The target is a 4-fold beta flower domain-containing protein from Acidobacteriota, and the sequence modelled may be only one domain of it. The binder is a nanobody, numbered sequentially along the chain. Every effect on binding described here should be read as a prediction drawn from modelled structures, because neither the structures nor the outcomes were measured.

Target sequence: MERPLYDLNGQAVAYIADDGERTICLWNGLAVAYIDEQLDCYGWNGQCLGWIEGGVLFDDRGQGVGFLRAEYSTRLRSEPGRQAKIVKRAKHPKSPPCPRPARPRGNSHLPLIDFLKAGAIDRA

Starting binder sequence: QVQLAESGGGLVQPGGSLRLSCSASGGIFRDYVMGWYRQAPGKQRELVASISLGRGERTNYADSVKGRFTISRDNVEKRVYLEMNNLKPEDTAVYYCNAESVFDEYWGQGTQVTVSS

In silico complex, binder last:
Amino acid sequence: MERPLYDLNGQAVAYIADDGERTICLWNGLAVAYIDEQLDCYGWNGQCLGWIEGGVLFDDRGQGVGFLRAEYSTRLRSEPGRQAKIVKRAKHPKSPPCPRPARPRGNSHLPLIDFLKAGAIDRA
Amino acid sequence: QVQLAESGGGLVQPGGSLRLSCSASGGIFRDYVMGWYRQAPGKQRELVASISLGRGERTNYADSVKGRFTISRDNVEKRVYLEMNNLKPEDTAVYYCNAESVFDEYWGQGTQVTVSS
Repeated sequence: MERPLYDLNGQAVAYIADDGERTICLWNGLAVAYIDEQLDCYGWNGQCLGWIEGGVLFDDRGQGVGFLRAEYSTRLRSEPGRQAKIVKRAKHPKSPPCPRPARPRGNSHLPLIDFLKAGAIDRA
Repeated sequence: QVQLAESGGGLVQPGGSLRLSCSASGGIFRDYVMGWYRQAPGKQRELVASISLGRGERTNYADSVKGRFTISRDNVEKRVYLEMNNLKPEDTAVYYCNAESVFDEYWGQGTQVTVSS
């Protein structure tokens, strides 16, 4: 099952594709990011965007920007229908990983959709 | 669900060595980043070492343990190890095994390591 990635308001804006590569697709089917073997989150453009820890996606400042466990919210919103996946382009080579702060520092003010779009090669 | 069990803790003199082992059951072991964390009394739990999912080609270490500790994984036996050398009193803590995938995180019960004269 391709599990949703929720923003901090409980809206599913992306999902983890079941493609063996931990690809993050926007709801419109565009691949914009992926989770690597150390649980770092990279854009398709090779930029390190953040990381996963405890089912929470953190930005490069250590602030939570989204989550993967539905039970983290009591106010999940209705999911619209997903569009067909867009044919993936080749990923750019990875940059160095983000330094991880010793302790996460609250919630990001950056909307999850904008965080993910920073990783795109094709502008959504 | 993944279940984790640590072993190998104990009392050791400064300069000594210990090897911690963590056995994993349930889940698909290769899907997990494996790690060792520690917590001393009155302190926050901290990462000691981690090893990437799959074949474990990437490792990370806390600065305080680099060169003294080595993490490894055995995907056949579903175990992760922490080889601790040149132990110091500052290494005294409860050591926890951790398994984390994109979706899930699990912890062992911890094993006590005490470094004392």

The site on the target combined strands and loops. Its apolar patches came from I16, I35, L39 and L68, its charges from R3, R22, R69, E37 and E53, and G54 offered exposed backbone. In the starting binder, V33 (CDR1) lay against the target's Q38 and L39. In CDR2, S52 sat on E37, L53 sat on R22 and E37 with a backbone-to-backbone hydrogen bond to E37, and R58 rested on Q38. In CDR3, E100 touched L39 and E53 and hydrogen-bonded to the backbone of G54, V102 met R22 and I35, and F103 reached R3, I16 and L68. Framework residue Q44 hydrogen-bonded to the target's R103. This binder was the first reference.

### Candidate 1: S52G, R58M, D104E

S52G, R58M and D104E together are likely a setback, and a large one. In the reference, S52 sat against the target's E37 and R58 against Q38, both from CDR2, while D104 in CDR3 was only marginally in reach of R3 and R69. The model did not settle on a reliable placement for the changed binder, so there were no new contacts to compare. R58M removed a positive charge from a site containing E37, which may have hurt, but the three changes were not separated. The reference stayed as it was.

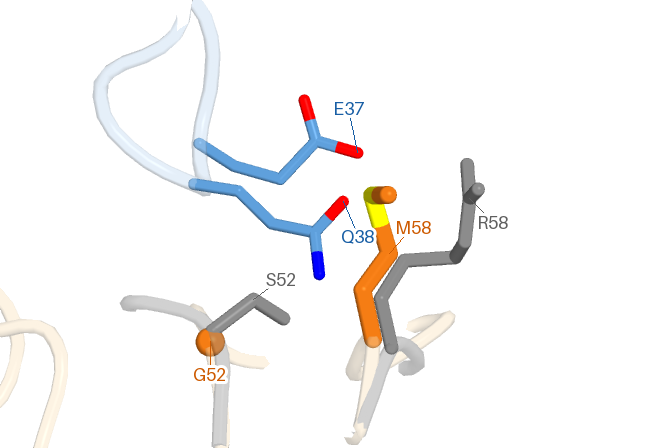
S52G and R58M near the target's E37 and Q38, laid onto the earlier pose, with old side chains in gray, new ones in orange and target residues in blue. Only one of the repeated predictions is pictured each time, with dashes for its possible hydrogen bonds; some don't hold up in repeat predictions, and the text doesn't count them.

### Candidate 2: V33T, V102W, F103L

When V33T, V102W and F103L were introduced, the complex with the target was predicted to be much weaker. All three positions had made apolar contact: V33 with the target's Q38 and L39, V102 with R22 and I35, and F103 with R3, I16 and L68, plus a backbone hydrogen bond to R69. Again no dependable placement emerged. Tryptophan is far larger than valine and may not have fitted at 102, but blame cannot be assigned within the trio. The reference was kept.

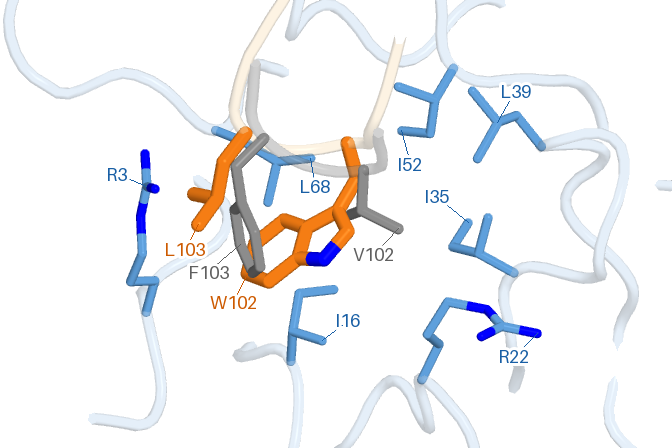
V102W and F103L near the target's R3, I16, R22, I35, L39, I52 and L68, laid onto the earlier pose.

### Candidate 3: L53R

In the modelling, L53R appears to compromise binding. In CDR2, L53 had covered the target's R22 and E37. The new arginine kept the backbone hydrogen bond to E37 and still lay against that residue, but it brought a positive charge close to R22. Repulsion between the two arginines is a plausible reason for the loss. New contacts elsewhere, including hydrogen bonds from the binder's Y37 to the target's E53 and from S50 to Q38, did not make up for it. L53 stayed.

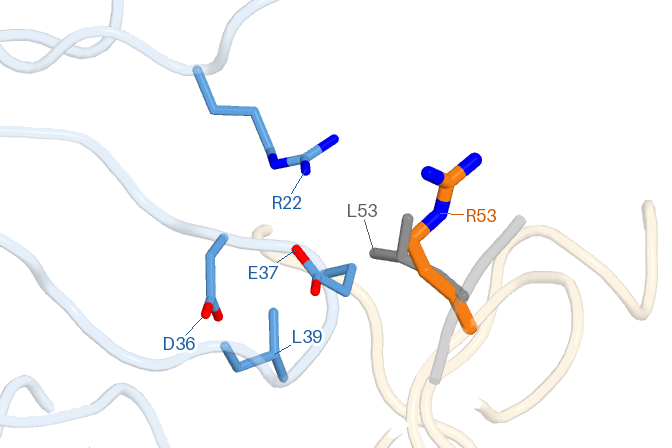
L53R with the target's R22, D36, E37 and L39.

### Candidate 4: E105S

Model output for E105S: improved predicted binding to the target. Position 105, near the end of CDR3, sat at the edge of the interface. Both the old glutamate and the new serine made only marginal contact with the target's G54 and R69. The visible gain was elsewhere, where R58 in CDR2 formed a salt bridge with the target's E37. How a change at 105 would bring that about is not clear from the contacts. The change was carried forward, and the binder with S105 became the reference.

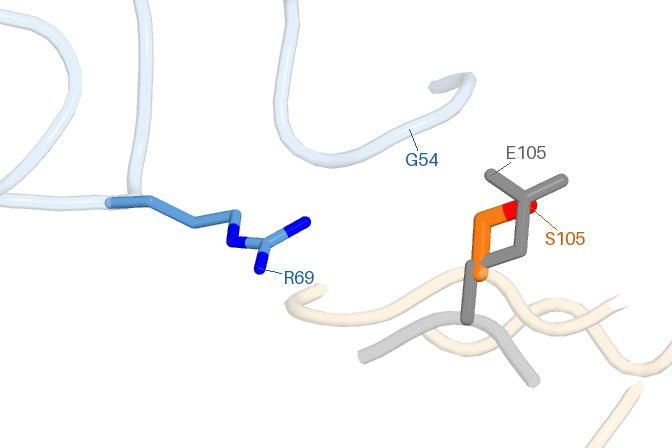
E105S with the target's G54 and R69.

### Candidate 5: L53V

Introduced into the binder, L53V gives a predicted affinity that is badly compromised. Valine is apolar like leucine but shorter. It kept the backbone hydrogen bond to the target's E37 and its contact with that residue, but no longer reached R22. That lost reach probably mattered, since an apolar side chain alone was not enough. A new salt bridge between the binder's D104 and the target's R69 did not rescue the candidate. The reference kept L53.

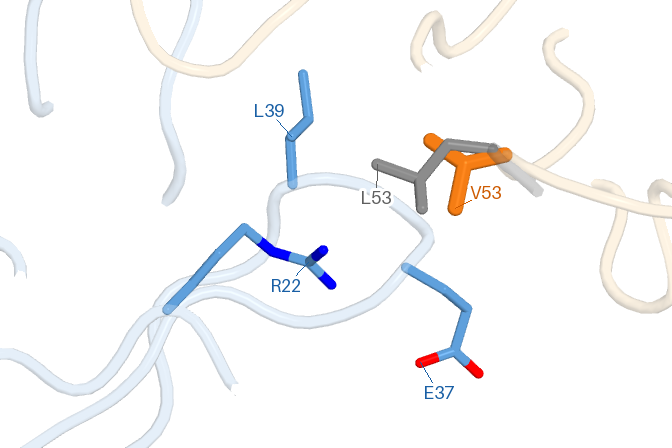
L53V with the target's R22, E37 and L39.

### Candidate 6: E100Y

E100Y is likely a setback, and a large one. In CDR3, E100 had touched the target's L39 and E53 and hydrogen-bonded to the backbone of G54. Tyrosine kept L39 and E53, gave up the G54 bond, and gained hydrogen bonds to the backbone of Q38 and to the target's own R100. On contacts alone this looked like a fair exchange, so the size of the drop is not well explained. One possible clue is that both L53 and V102 lost their contact with R22, perhaps because the bulkier ring shifted the binder. E100 remained.

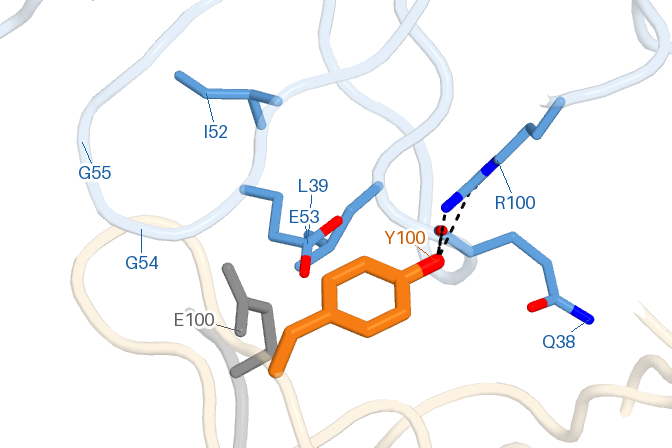
E100Y with the target's Q38, L39, I52, E53, G54, G55 and R100.

### Candidate 7: E100K, F103V

When E100K and F103V were introduced, the complex with the target was predicted to be tighter. K100 lay against the target's E53, giving up L39 and the bond to G54. V103 kept R3 and a backbone hydrogen bond to R69, but no longer touched I16 or L68. The CDR3 backbone gained hydrogen bonds from S101 to G54 and from V102 to G55, while V102 moved from R22 and I35 to I52. The R58 salt bridge with E37 was lost. Placing a positive charge beside E53, where a negative one had been, may have helped, but the pair was not split. Both changes joined the reference.

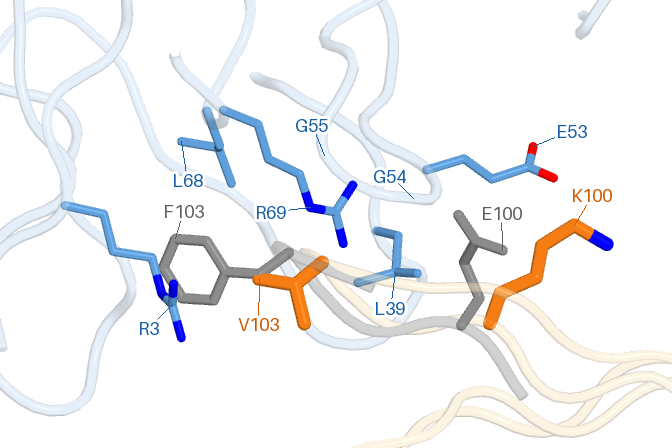
E100K and F103V with the target's R3, L39, E53, G54, G55, L68 and R69.

### Candidate 8: K100L, V102I, D104T

In the modelling, the combination of K100L, V102I and D104T appears to compromise binding severely. L100 still touched the target's E53, and I102 kept its backbone bond to G55 while spreading over I16, R22, I35 and I52. T104 stayed peripheral near G54 and G55, as D104 had been, but lost its slight contact with R69. More apolar contact at 102 therefore came with a much poorer result. Losing the lysine's charge next to E53 is one possible cause, though the three changes cannot be told apart. The reference was unchanged.

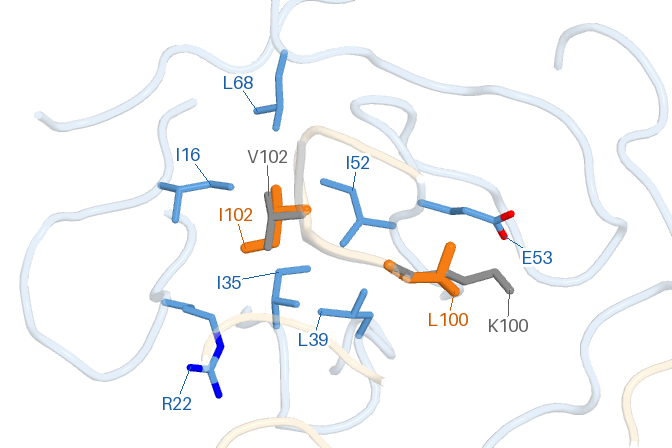
V102I and K100L with the target's I16, R22, I35, L39, I52, E53 and L68.

### Candidate 9: L53T

Model output for L53T: impaired predicted binding to the target. Threonine kept the backbone hydrogen bond to E37 and added one from its side chain to that residue's backbone, but the leucine's cover over R22 and E37 disappeared. The salt bridge between R58 and E37 returned as well, without offsetting the loss. The shorter, more polar side chain probably could not replace leucine's apolar bulk. L53 was retained.

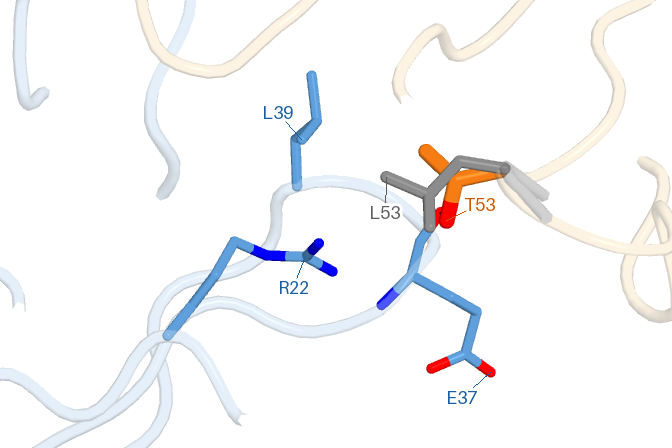
L53T with the target's R22, E37 and L39.

### Candidate 10: S52A

Introduced into the binder, S52A gives a predicted affinity that is compromised. This CDR2 change removed only a hydroxyl group. A52 still rested on the target's E37 and also touched Q38, while R58 exchanged its side-chain contact with Q38 for a backbone hydrogen bond. Nothing there clearly accounts for the drop. Serine's polarity may suit the surroundings of charged E37 better, but the contacts do not prove it. The reference kept S52.

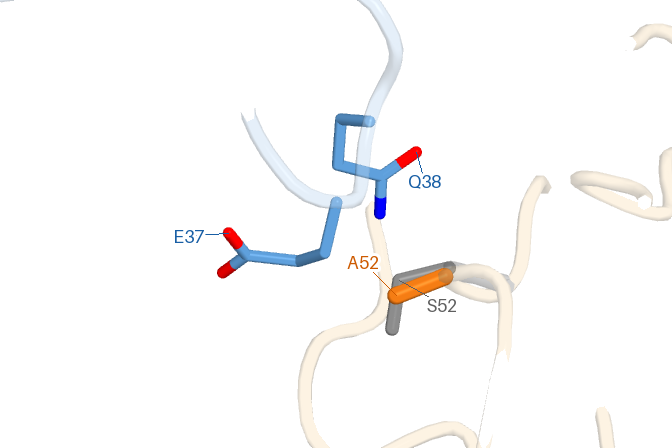
S52A with the target's E37 and Q38.

### Candidate 11: V33L, S105P

V33L and S105P together are likely a setback. L33 in CDR1 touched the same target residues as V33, namely Q38 and L39, so its extra size brought no new partner. P105 remained at the margin near G54 but no longer came near E53. Elsewhere in CDR3, K100 lost E53 and S101 lost its backbone hydrogen bond to G54, while V102 gained L68. Those CDR3 losses may underlie the result, but neither change was tested alone. Neither was adopted.

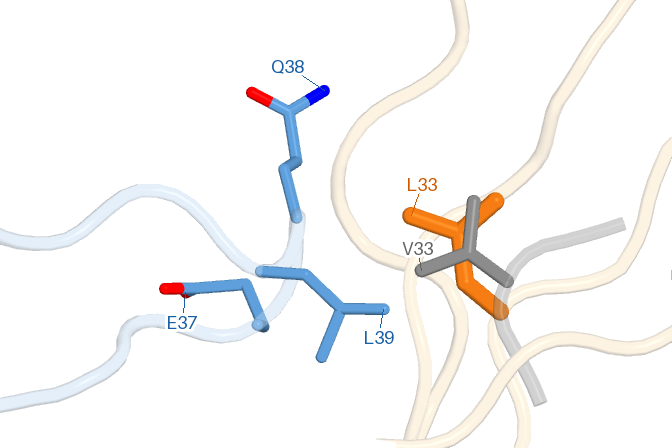
V33L with the target's E37, Q38 and L39.

### Candidate 12: L53S, R55G, D104S

When L53S, R55G and D104S were introduced, the complex with the target was predicted to be much weaker. S53 kept the backbone bond to the target's E37 and added a side-chain bond to the same backbone, but lost the cover over R22 and E37. R55, also in CDR2, had no steady contact before or after its change. S104 stayed near G54 and G55 without R69, and V103 let go of R3. Serine's small, polar side chain was probably a poor stand-in for leucine, although the other changes may have contributed. The reference stood.

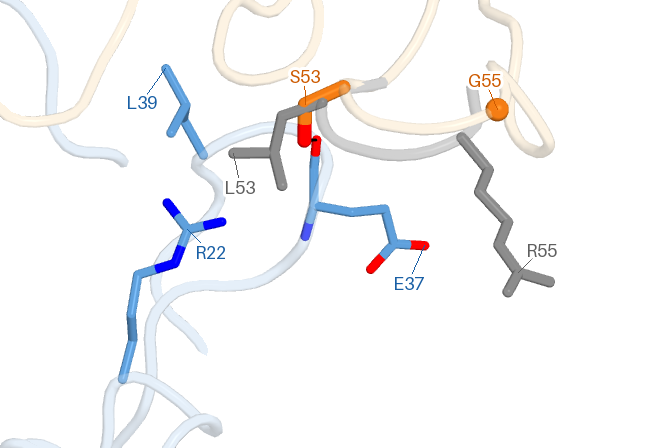
L53S and R55G with the target's R22, E37 and L39.

### Candidate 13: I28N, S101G, D104Y

In the modelling, I28N, S101G and D104Y together appear to boost binding. Position 28 in CDR1 had no steady contact with either residue. G101 gave up the backbone hydrogen bond to the target's G54 and only grazed L39, and K100 lost E53. In return, Y104 settled against R69, where D104 had made only slight contact, and V103 reached R69 too. An aromatic ring beside a positively charged arginine is a favorable pairing and may explain the gain, though the trio was not separated. All three changes entered the reference.

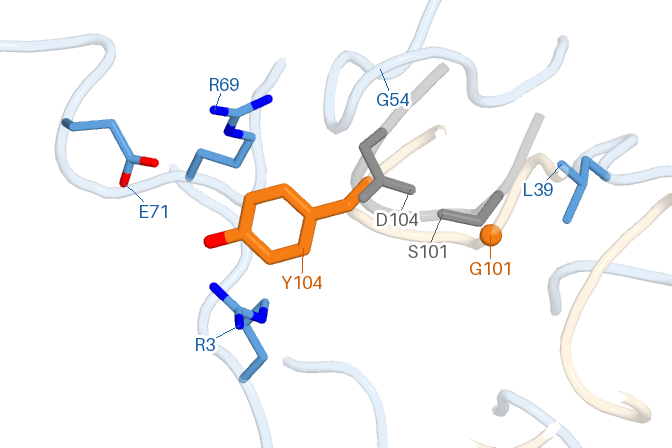
D104Y and S101G with the target's R3, L39, G54, R69 and E71.

### Candidate 14: S52V, V103W

Model output for S52V and V103W: strongly impaired predicted binding to the target. V52 moved from the target's E37 to Q38. W103 kept R3 and the backbone bond to G55, gained L68 and lost R69. The largest change was at the unaltered L53, which lost R22, E37 and its backbone hydrogen bond. K100 regained E53 and G101 regained its backbone bond to G54, to no benefit. Tryptophan's bulk may have pushed the binder out of register, but S52V could equally have played a part. The reference was kept.

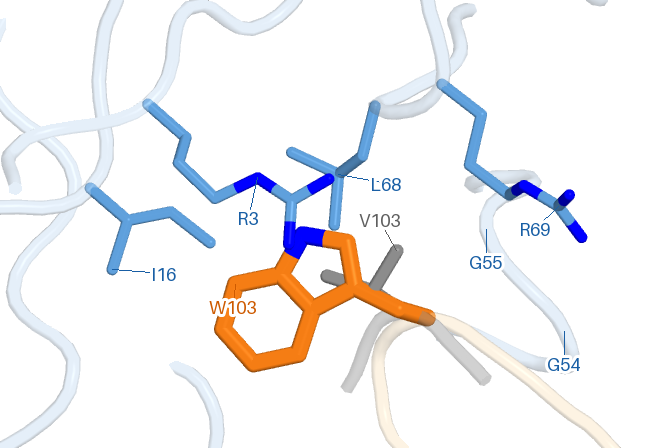
V103W with the target's R3, I16, G54, G55, L68 and R69.

### Candidate 15: S52K, L53H

Introduced into the binder, S52K and L53H give a predicted affinity that is badly compromised. The reference had S52 on the target's E37 and L53 over R22 and E37, but the model found no trustworthy placement for the changed pair. A lysine near E37 might have been expected to attract it, so charge alone does not explain the outcome. Exchanging small serine and apolar leucine for larger or more polar groups may have disturbed this part of CDR2. Neither change was carried forward.

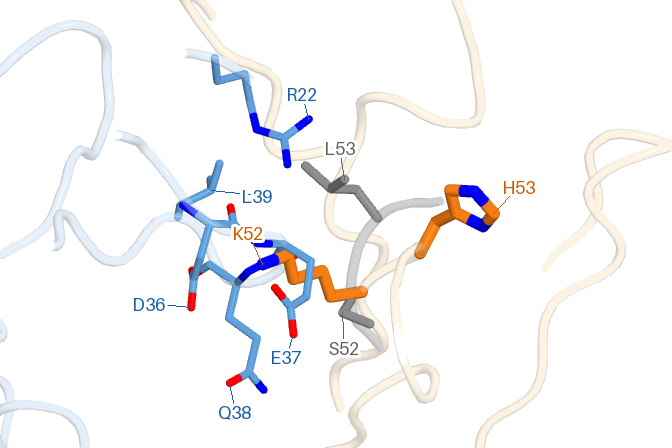
S52K and L53H near the target's R22, D36, E37, Q38 and L39, laid onto the earlier pose.

### What this target wants from a binder

The best design overall was Candidate 13, predicted to bind far better than the starting binder and modelled with a confident interface. It carried I28N, E100K, S101G, F103V, D104Y and E105S.

Final binder sequence: QVQLAESGGGLVQPGGSLRLSCSASGGNFRDYVMGWYRQAPGKQRELVASISLGRGERTNYADSVKGRFTISRDNVEKRVYLEMNNLKPEDTAVYYCNAKGVVYSYWGQGTQVTVSS

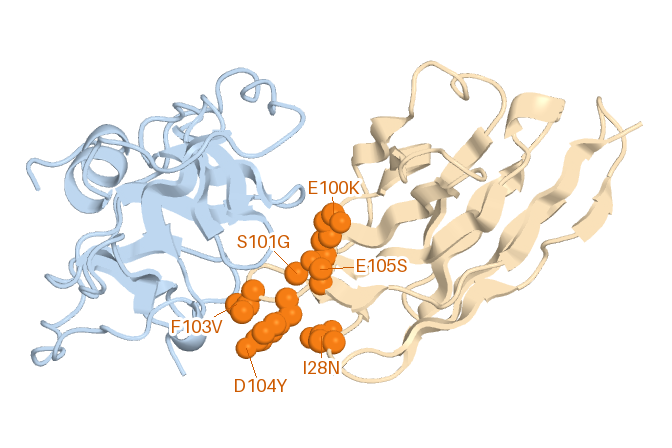
The whole final complex, with the target in pale blue, the binder in pale orange and the side chains that differ from the start as orange spheres.

The predictions favor leaving L53 alone. Arginine, valine and threonine each did worse there as single changes, and serine and histidine did worse in combinations. The position seems to need leucine's apolar reach over the target's R22 and E37, and a preserved backbone bond to E37 was not enough.

Beside it, S52 is best kept small and polar: alanine alone was worse, and glycine, valine and lysine all appeared in losing combinations. V33 on Q38 and L39, R58 on Q38, and V102 on R22 also look worth keeping, with less certainty, since they were only changed alongside other residues.

In CDR3, the predictions favor lysine at 100, near the target's E53, over the original glutamate, though it arrived together with F103V and its contact with E53 was absent from the final interface. Tyrosine at 100 did much worse alone. Valine at 103 suits the space by R3 and R69, while tryptophan there is a risk. An aromatic residue at 104 against R69 looks promising but was never isolated. Serine at 105 has the clearest support, as it helped on its own, even though the contacts do not show why.

What to avoid is a positive charge at 53 near R22, bulky replacements in CDR3 that may shift the binder, and judging a change by its number of contacts, since several candidates gained contacts and were still predicted to bind worse.